Substitutions in a minibinder against a DUF1071 protein

The target is a DUF1071 domain-containing protein from Cyanobacteriota.

Target sequence: MNSHEIIPQLKAWFPPDAHKERDLPGSGKWFYIPWQLIRERFDEVCPDWQVSYSTPVYLGDYCTITCTITIAGIAKQGVGNAEILLLSSSGKNMARGTPIERATADAFKNAAEAWGVARYLDEQSDPKTKADFIRYMQRSGDGRAAAFHHRNEGNLPTRSPSTTKATKPFGQPTRPSEISREEWEAKRKQAG

Starting binder: MAKLSEKNDRILRRLMKVVGEDAVQSIILSGGDFIDDDDGIVASLAIRLRDYDNEEVRRILSER

A model of the two together, with the target as the first chain:
């Protein structure tokens, strides 16, 4: 399988229950995919994927690692950074794990995003992507997404109907194997 | 992750207005499950924004 056949499947949205939450200022929520599910996505879509890490580089207060994910002979990289020492104002250690472990996890997340995995969650400042994600979660019975960046949501944007066929225009959710045909078609029909 | 205290929520909201929401959110998320205390998140921002040449950012962070 070559890379242009793989990337649409990697970019596919995860099922609603795969998303973990993180609190944001103003009682908002930020959603992310746990790294274990990211690895499962690679195992499922392109089981011959390979991952490698640089030796750590220490730059001032940071441990820096580069993760390389190689699929079908194409390499994409993500850089991860972690504070070597993370102390509260009272001097307590505020981080679990070692700086290498933290930089490694960050690098992997960024390399996976370079392949498109969970990229829709990094585009939260785009109002269309945000509105599409909120509708996706609500349509599945998951109300958590209503708090997603709620401070900037006086009104959710009204989405114009689209009559596009099953082709995948840039910026629209792909139909992944993990979402039901009914969800995909309902989204298309409810534009009105 | 532990809930944001009222103090830290205010610090983060003010930083978002000056630095940008995406930049602050990226820093909050870079720690993943390894930083699950809101004081740790603010400490991470204090380190990562240290070179941001902006008096308002320095003032906001001094309140932590």
């Amino acid at each position: 399988m070559n890379s242009h056949e793989i990337i649409p499947q990697l970019k596919a949205w995860f099922p609603p229950d795969a998303h973990k939450e993180r609190d944001l200022p103003g009682s908002g929520k930020w959603f992310y995919i746990p790294w274990q599910l990211i690895r499962e996505r690679f195992d499922e879509v392109c089981p011959d994927w390979q991952v490698s890490y640089s030796t750590p580089v220490y730059l001032g207060d940071y441990c820096t690692i580069t993760c390389t994910i190689t699929i079908a002979g194409i390499a994409k990289q993500g850089v991860g950074n972690a504070e070597i020492l993370l102390l509260s104002s009272s001097g307590k250690n505020m981080a679990r794990g070692t700086p290498i472990e933290r930089a490694t996890a960050d690098a992997f997340k960024n390399a996976a995003e370079a392949w498109g995995v969970a990229r829709y969650l990094d585009e939260q400042s785009d109002p269309k992507t945000k509105a599409d994600f909120i509708r996706y979660m609500q349509r599945s019975g998951d109300g958590r997404a209503a708090a997603f960046h709620h401070r900037n949501e006086g009104n959710l944007p009204t989405r114009s109907p689209s009559t596009t066929k099953a082709t995948k225009p840039f910026g629209q959710p792909t139909r992944p194997s993990e979402i039901s045909r009914e969800e995909w078609e309902a989204k298309r029909k409810q534009a009105g | 992750m532990a809930k944001l205290s009222e103090k830290n929520d205010r610090i983060l909201r003010r930083l978002m207005k000056v630095v940008g929401e995406d930049a602050v959110q990226s820093i909050i998320l870079s720690g993943g499950d390894f930083i699950d205390d809101d004081d740790g998140i603010v400490a991470s921002l204090a380190i990562r924004l240290r070179d941001y040449d902006n008096e308002e950012v320095r003032r906001i962070l001094s309140e932590r």

All structures and changes in binding described here are computed predictions, not laboratory measurements.

1. What do Met1→Asp and Ile28→Trp do to the binder, where Met1 rests on target Arg22 and Ile28, in helix 2, grazes target Arg22 and Leu24? The mutant comes out behind the starting design in the prediction. Trp28 packs against both residues and makes a backbone hydrogen bond to Arg22, but Asp1 has no lasting contact and the binder shifts, possibly to accommodate the bulky ring.

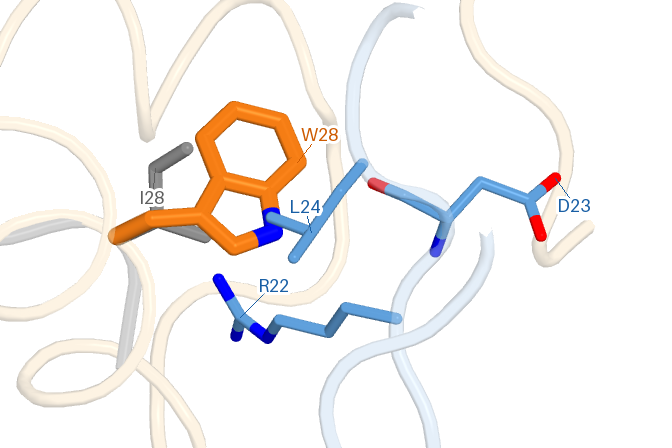
Ile28→Trp, with the old binder overlaid on the new pose, the old side chain gray, the new orange, and target Arg22, Asp23 and Leu24 blue. Only one of the repeated predictions is pictured each time, with dashes for its possible hydrogen bonds; the text goes by what most predictions agree on, which may be fewer bonds.

2. How do Ser30→Glu and Phe34→Met fare, when Ser30 brushes target Asp106 and the loop residue Phe34 lies against target Arg96, Gly97, Glu101, Arg102 and Ala105? They are predicted to be very harmful. The binder can no longer be placed reliably. Repulsion from Asp106 and loss of the aromatic ring are both plausible causes.

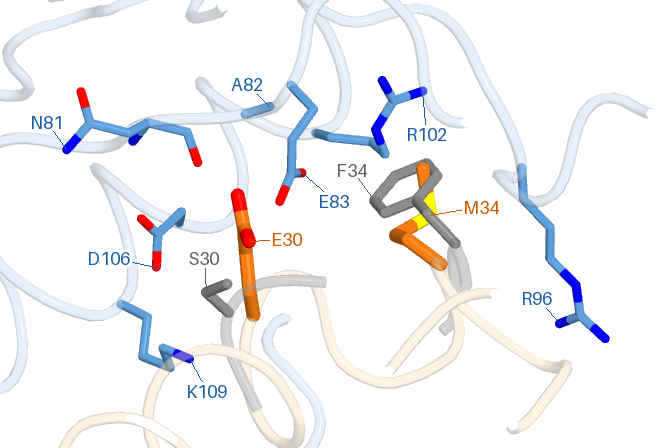
Ser30→Glu and Phe34→Met near target Arg96, Arg102 and Asp106.

3. Met16 in helix 1 touches target Pro25, while Arg48 in helix 3 contacts target Tyr62, hydrogen-bonds to the Asn81 backbone and salt-bridges Glu83. What follows from Met16→Ala and Arg48→Asn? The prediction puts this mutant behind. The binder shifts, Ala16 loses contact, and Asn48 hydrogen-bonds to Tyr62 and Glu83. These neutral bonds may not repay the lost salt bridge and methionine packing.

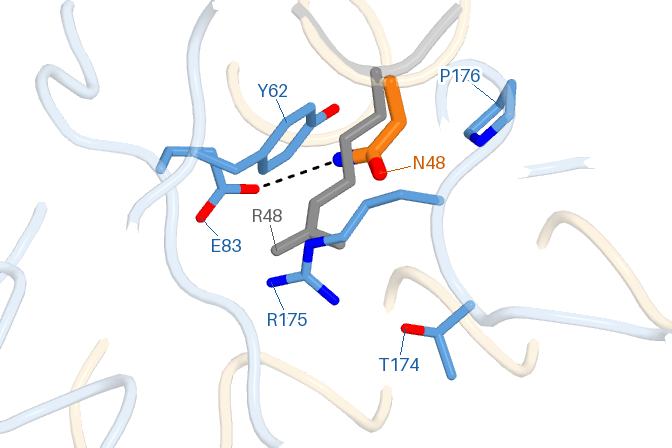
Arg48→Asn beside target Tyr62 and Glu83, with the old binder overlaid on the new pose.

4. What about Ile35→Pro in the loop and Ala43→Asp in helix 3, whose original residues both lean on target Leu86? The mutant comes out far behind in the prediction, with no dependable placement. Proline may distort the loop, and aspartate would bring charge against a hydrophobic side chain.

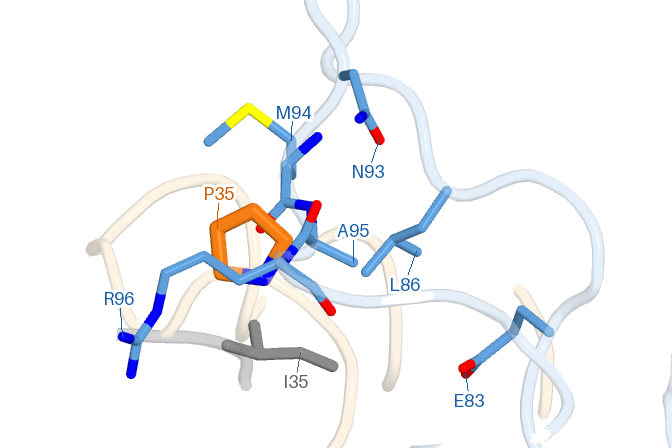
Ile35→Pro near target Leu86 and Met94, with the mutant overlaid on the earlier design's pose.

5. Binder Lys3 has no stable partner, and Ser44 in helix 3 hydrogen-bonds to target Glu83. How do Lys3→Arg and Ser44→Asp perform? This pair is predicted to be very harmful, and the binding arrangement becomes uncertain. Since the first substitution is conservative, the likelier cause is repulsion between Asp44 and Glu83.

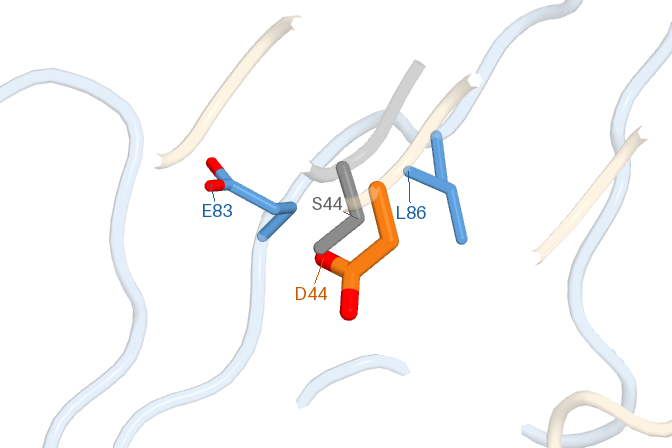
Ser44→Asp beside target Glu83 and Leu86.

6. What happens with Asp9→Pro, where helix 1 meets target Pro25, and Phe34→Leu, at the target patch around Arg102? The mutant falls behind in the prediction. Pro9 still touches Pro25, and Leu34 keeps the backbone hydrogen bond with target Arg96 but packs against Arg102 alone. Leucine probably underfills the patch, and proline may strain the helix.

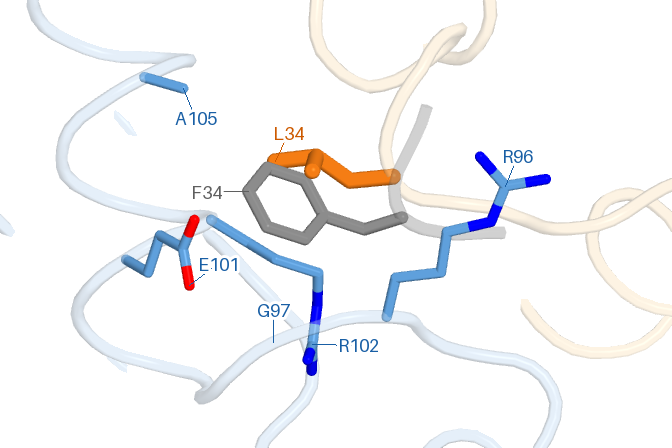
Phe34→Leu among target Arg96, Glu101, Arg102 and Ala105.

7. And if Leu29→Gln, at a helix 2 contact with target Trp30, accompanies Phe34→Val at that same patch? The combination is predicted to be harmful. Gln29 stays on Trp30 and adds a hydrogen bond to target Asp122, while Val34 reaches only Arg102 and loses the backbone bond to Arg96. The loop's losses seem to outweigh the new bond.

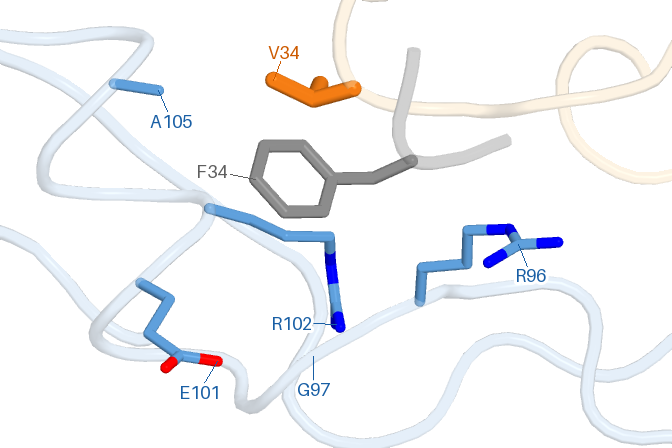
Phe34→Val among target Arg96, Glu101, Arg102 and Ala105.

8. In helix 3, Ser44 hydrogen-bonds to target Glu83, and Ile47 lies against target Tyr62 and Glu83. What comes of Ser44→Leu and Ile47→Ser? The mutant comes out ahead in the prediction and becomes the incumbent, carrying both substitutions forward. Leu44 only skims the target, but Ser47 keeps a backbone bond to Tyr62 and adds hydrogen bonds to Tyr62 and Glu83. Binder Asp36 also gains a salt bridge with target Arg96. A hydroxyl probably suits this polar spot better than isoleucine, though neither substitution is tested alone.

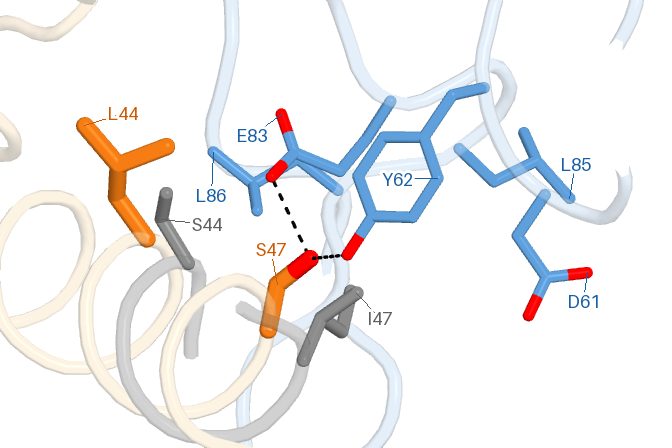
Ser44→Leu and Ile47→Ser near target Tyr62, Glu83 and Leu86.

9. How do Gln25→His and Arg48→Val compare, given that Gln25 in helix 2 touches target Trp30 and bonds to the Leu121 backbone, while Arg48 holds target Asn81 and Glu83? In the prediction they land behind the incumbent. His25 packs against target Leu24 and Trp30 without the hydrogen bond, and Val48 hardly reaches the target. Lost polar links are the likely cost.

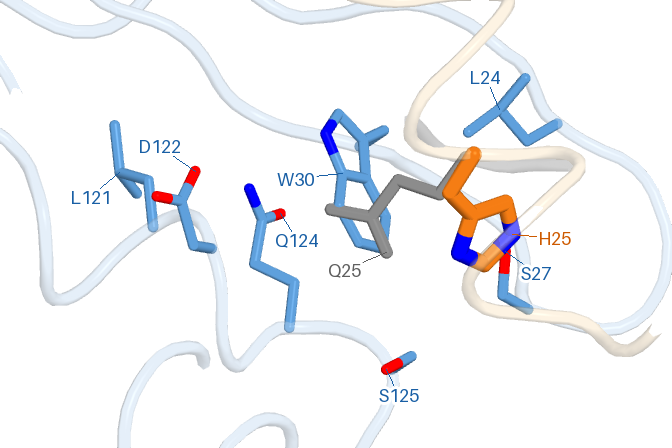
Gln25→His near target Leu24, Trp30 and Leu121.

10. In helix 2, Glu21 now touches target Trp30 and Ser125, and Ile28 also meets Trp30. What is the effect of Glu21→Arg and Ile28→Leu? They are predicted to be harmful. Arg21 merely grazes target Leu24, as Leu28 does target Arg22 and Leu24, which suggests that packing around Trp30 matters.

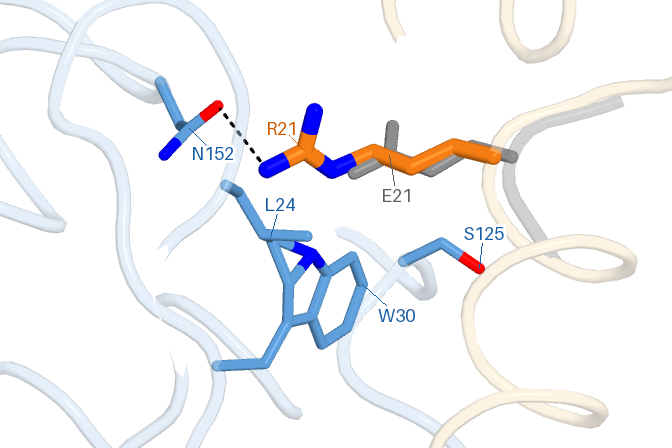
Glu21→Arg near target Leu24, Trp30 and Ser125.

11. What if Asp9→Met replaces a residue that touches target Pro25 and bonds to the Gly26 backbone, while Arg48→Tyr replaces the partner of target Asn81 and Glu83? The prediction leaves this mutant far behind. Met9 rests on Pro25 and Tyr48 on Glu83, but both hydrogen bonds and the salt bridge disappear. Packing alone appears a poor replacement.

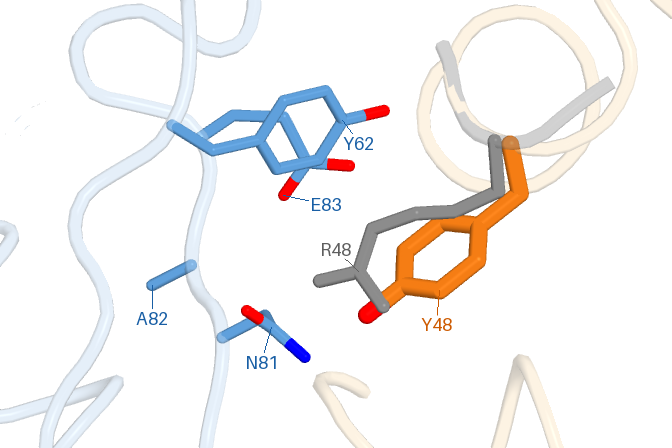
Arg48→Tyr beside target Tyr62, Asn81 and Glu83.

12. Binder Met16 lies on target Pro25 and Trp30, and the loop's Asp33 salt-bridges target Lys20 and bonds to Tyr32 and Arg96. Where do Met16→Phe and Asp33→Arg lead? The mutant comes out behind in the prediction. Phe16 moves to target Leu24 and Ser27. Arg33 keeps the Arg96 backbone bond but trades Lys20 and Tyr32 for target Trp35. A positive charge probably fits this basic neighborhood poorly.

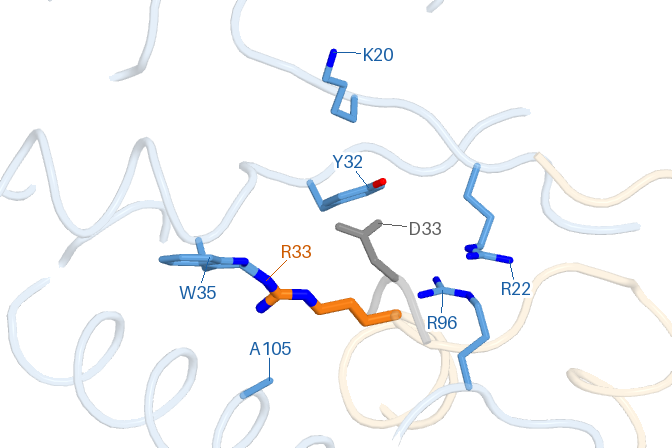
Asp33→Arg among target Lys20, Tyr32, Trp35 and Arg96.

13. What do Gln25→Lys and Leu29→Asp bring to helix 2, where Gln25 contacts target Trp30 and Leu121, and Leu29 now rests on target Tyr32? They are predicted to be helpful, and both join the incumbent. Lys25 preserves the Trp30 packing and the bond to the Leu121 backbone. Asp29 gains a salt bridge with target Arg22 and a backbone hydrogen bond to target Lys109. Complementary charge may explain the gain, although the two effects cannot be separated.

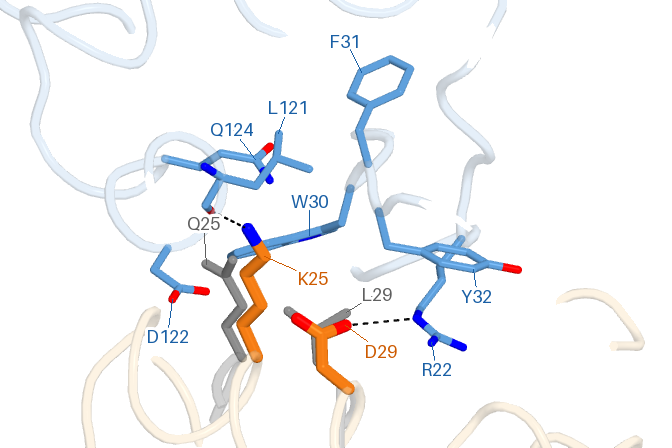
Gln25→Lys and Leu29→Asp near target Arg22, Trp30, Tyr32 and Leu121.

14. How does the binder respond to Phe34→Asn and Arg48→Gln, which replace the ring on target Glu101, Arg102 and Ala105 and the link to target Asn81 and Glu83? The pair is predicted to be very harmful. Asn34 retains the backbone bond with target Arg96 but loses Glu101 and Ala105, and Gln48 offers only a hydrogen bond to Glu83. Salt bridges to target Arg22 also vanish. Weakening separate anchors together probably explains the large drop.

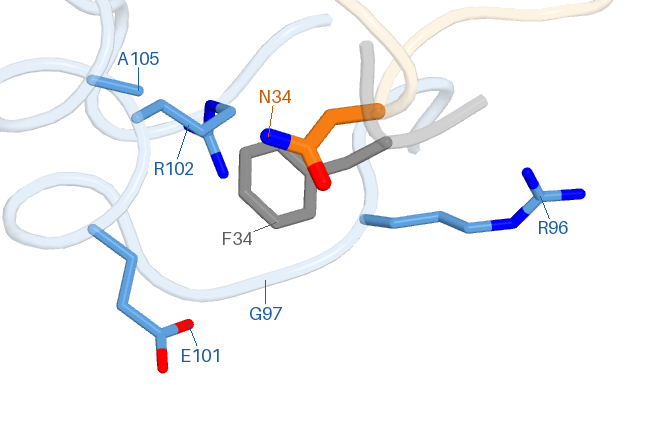
Phe34→Asn among target Arg96, Gly97, Glu101, Arg102 and Ala105.

15. What if Phe34→Asn, at the same patch, comes instead with Asp22→His, where helix 2 hydrogen-bonds to target Ser125? This mutant also comes out far behind in the prediction. His22 exchanges that bond for packing on target Asp122, and Asn34 keeps its backbone bond but packs only against Arg102. A small polar side chain again seems unable to replace the ring, though His22 may contribute.

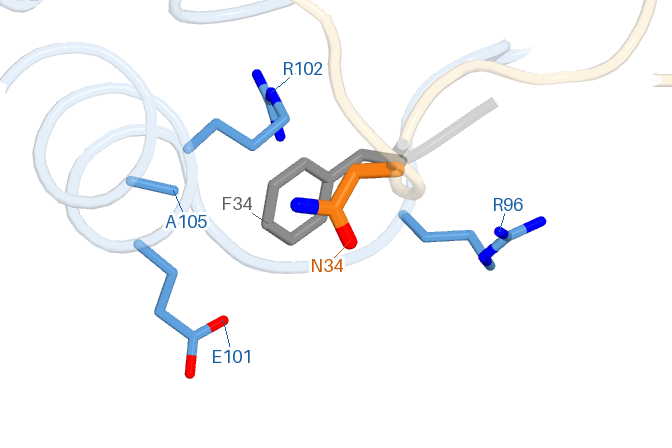
Phe34→Asn beside target Arg96, Glu101, Arg102 and Ala105.

The best design overall is mutant 13, which carries Gln25→Lys, Leu29→Asp, Ser44→Leu and Ile47→Ser. It comes out far ahead of the start in the prediction, with a confidently modelled interface.

Final binder: MAKLSEKNDRILRRLMKVVGEDAVKSIIDSGGDFIDDDDGIVALLASRLRDYDNEEVRRILSER

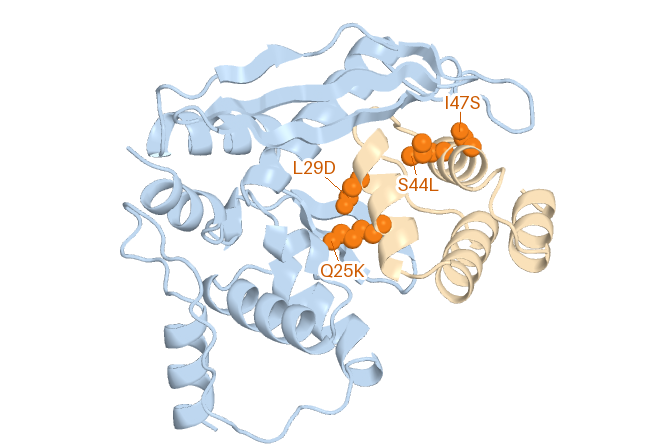
The final complex, with the target pale blue, the binder pale orange and the substituted side chains as orange spheres.

What does this target want from a binder? The predictions favor phenylalanine at binder position 34, spanning target Glu101, Arg102 and Ala105, and arginine at 48, holding target Asn81 and Glu83. They also favor a small hydrogen-bonding residue at 47 for target Tyr62 and Glu83, and acidic residues at 29, 33 and 36 facing target Arg22, Lys109 and Arg96. Long side chains at 16, 21 and 25 cover target Trp30, while nonpolar ones at 35 and 43 meet target Leu86.

Because every substitution comes paired with another, each single preference is an inference. With that caution, the predictions favor avoiding smaller, nonaromatic residues at 34, neutral ones at 48, positive charge at 21 or 33, acids at 30, 43 or 44, and proline at 9 or 35.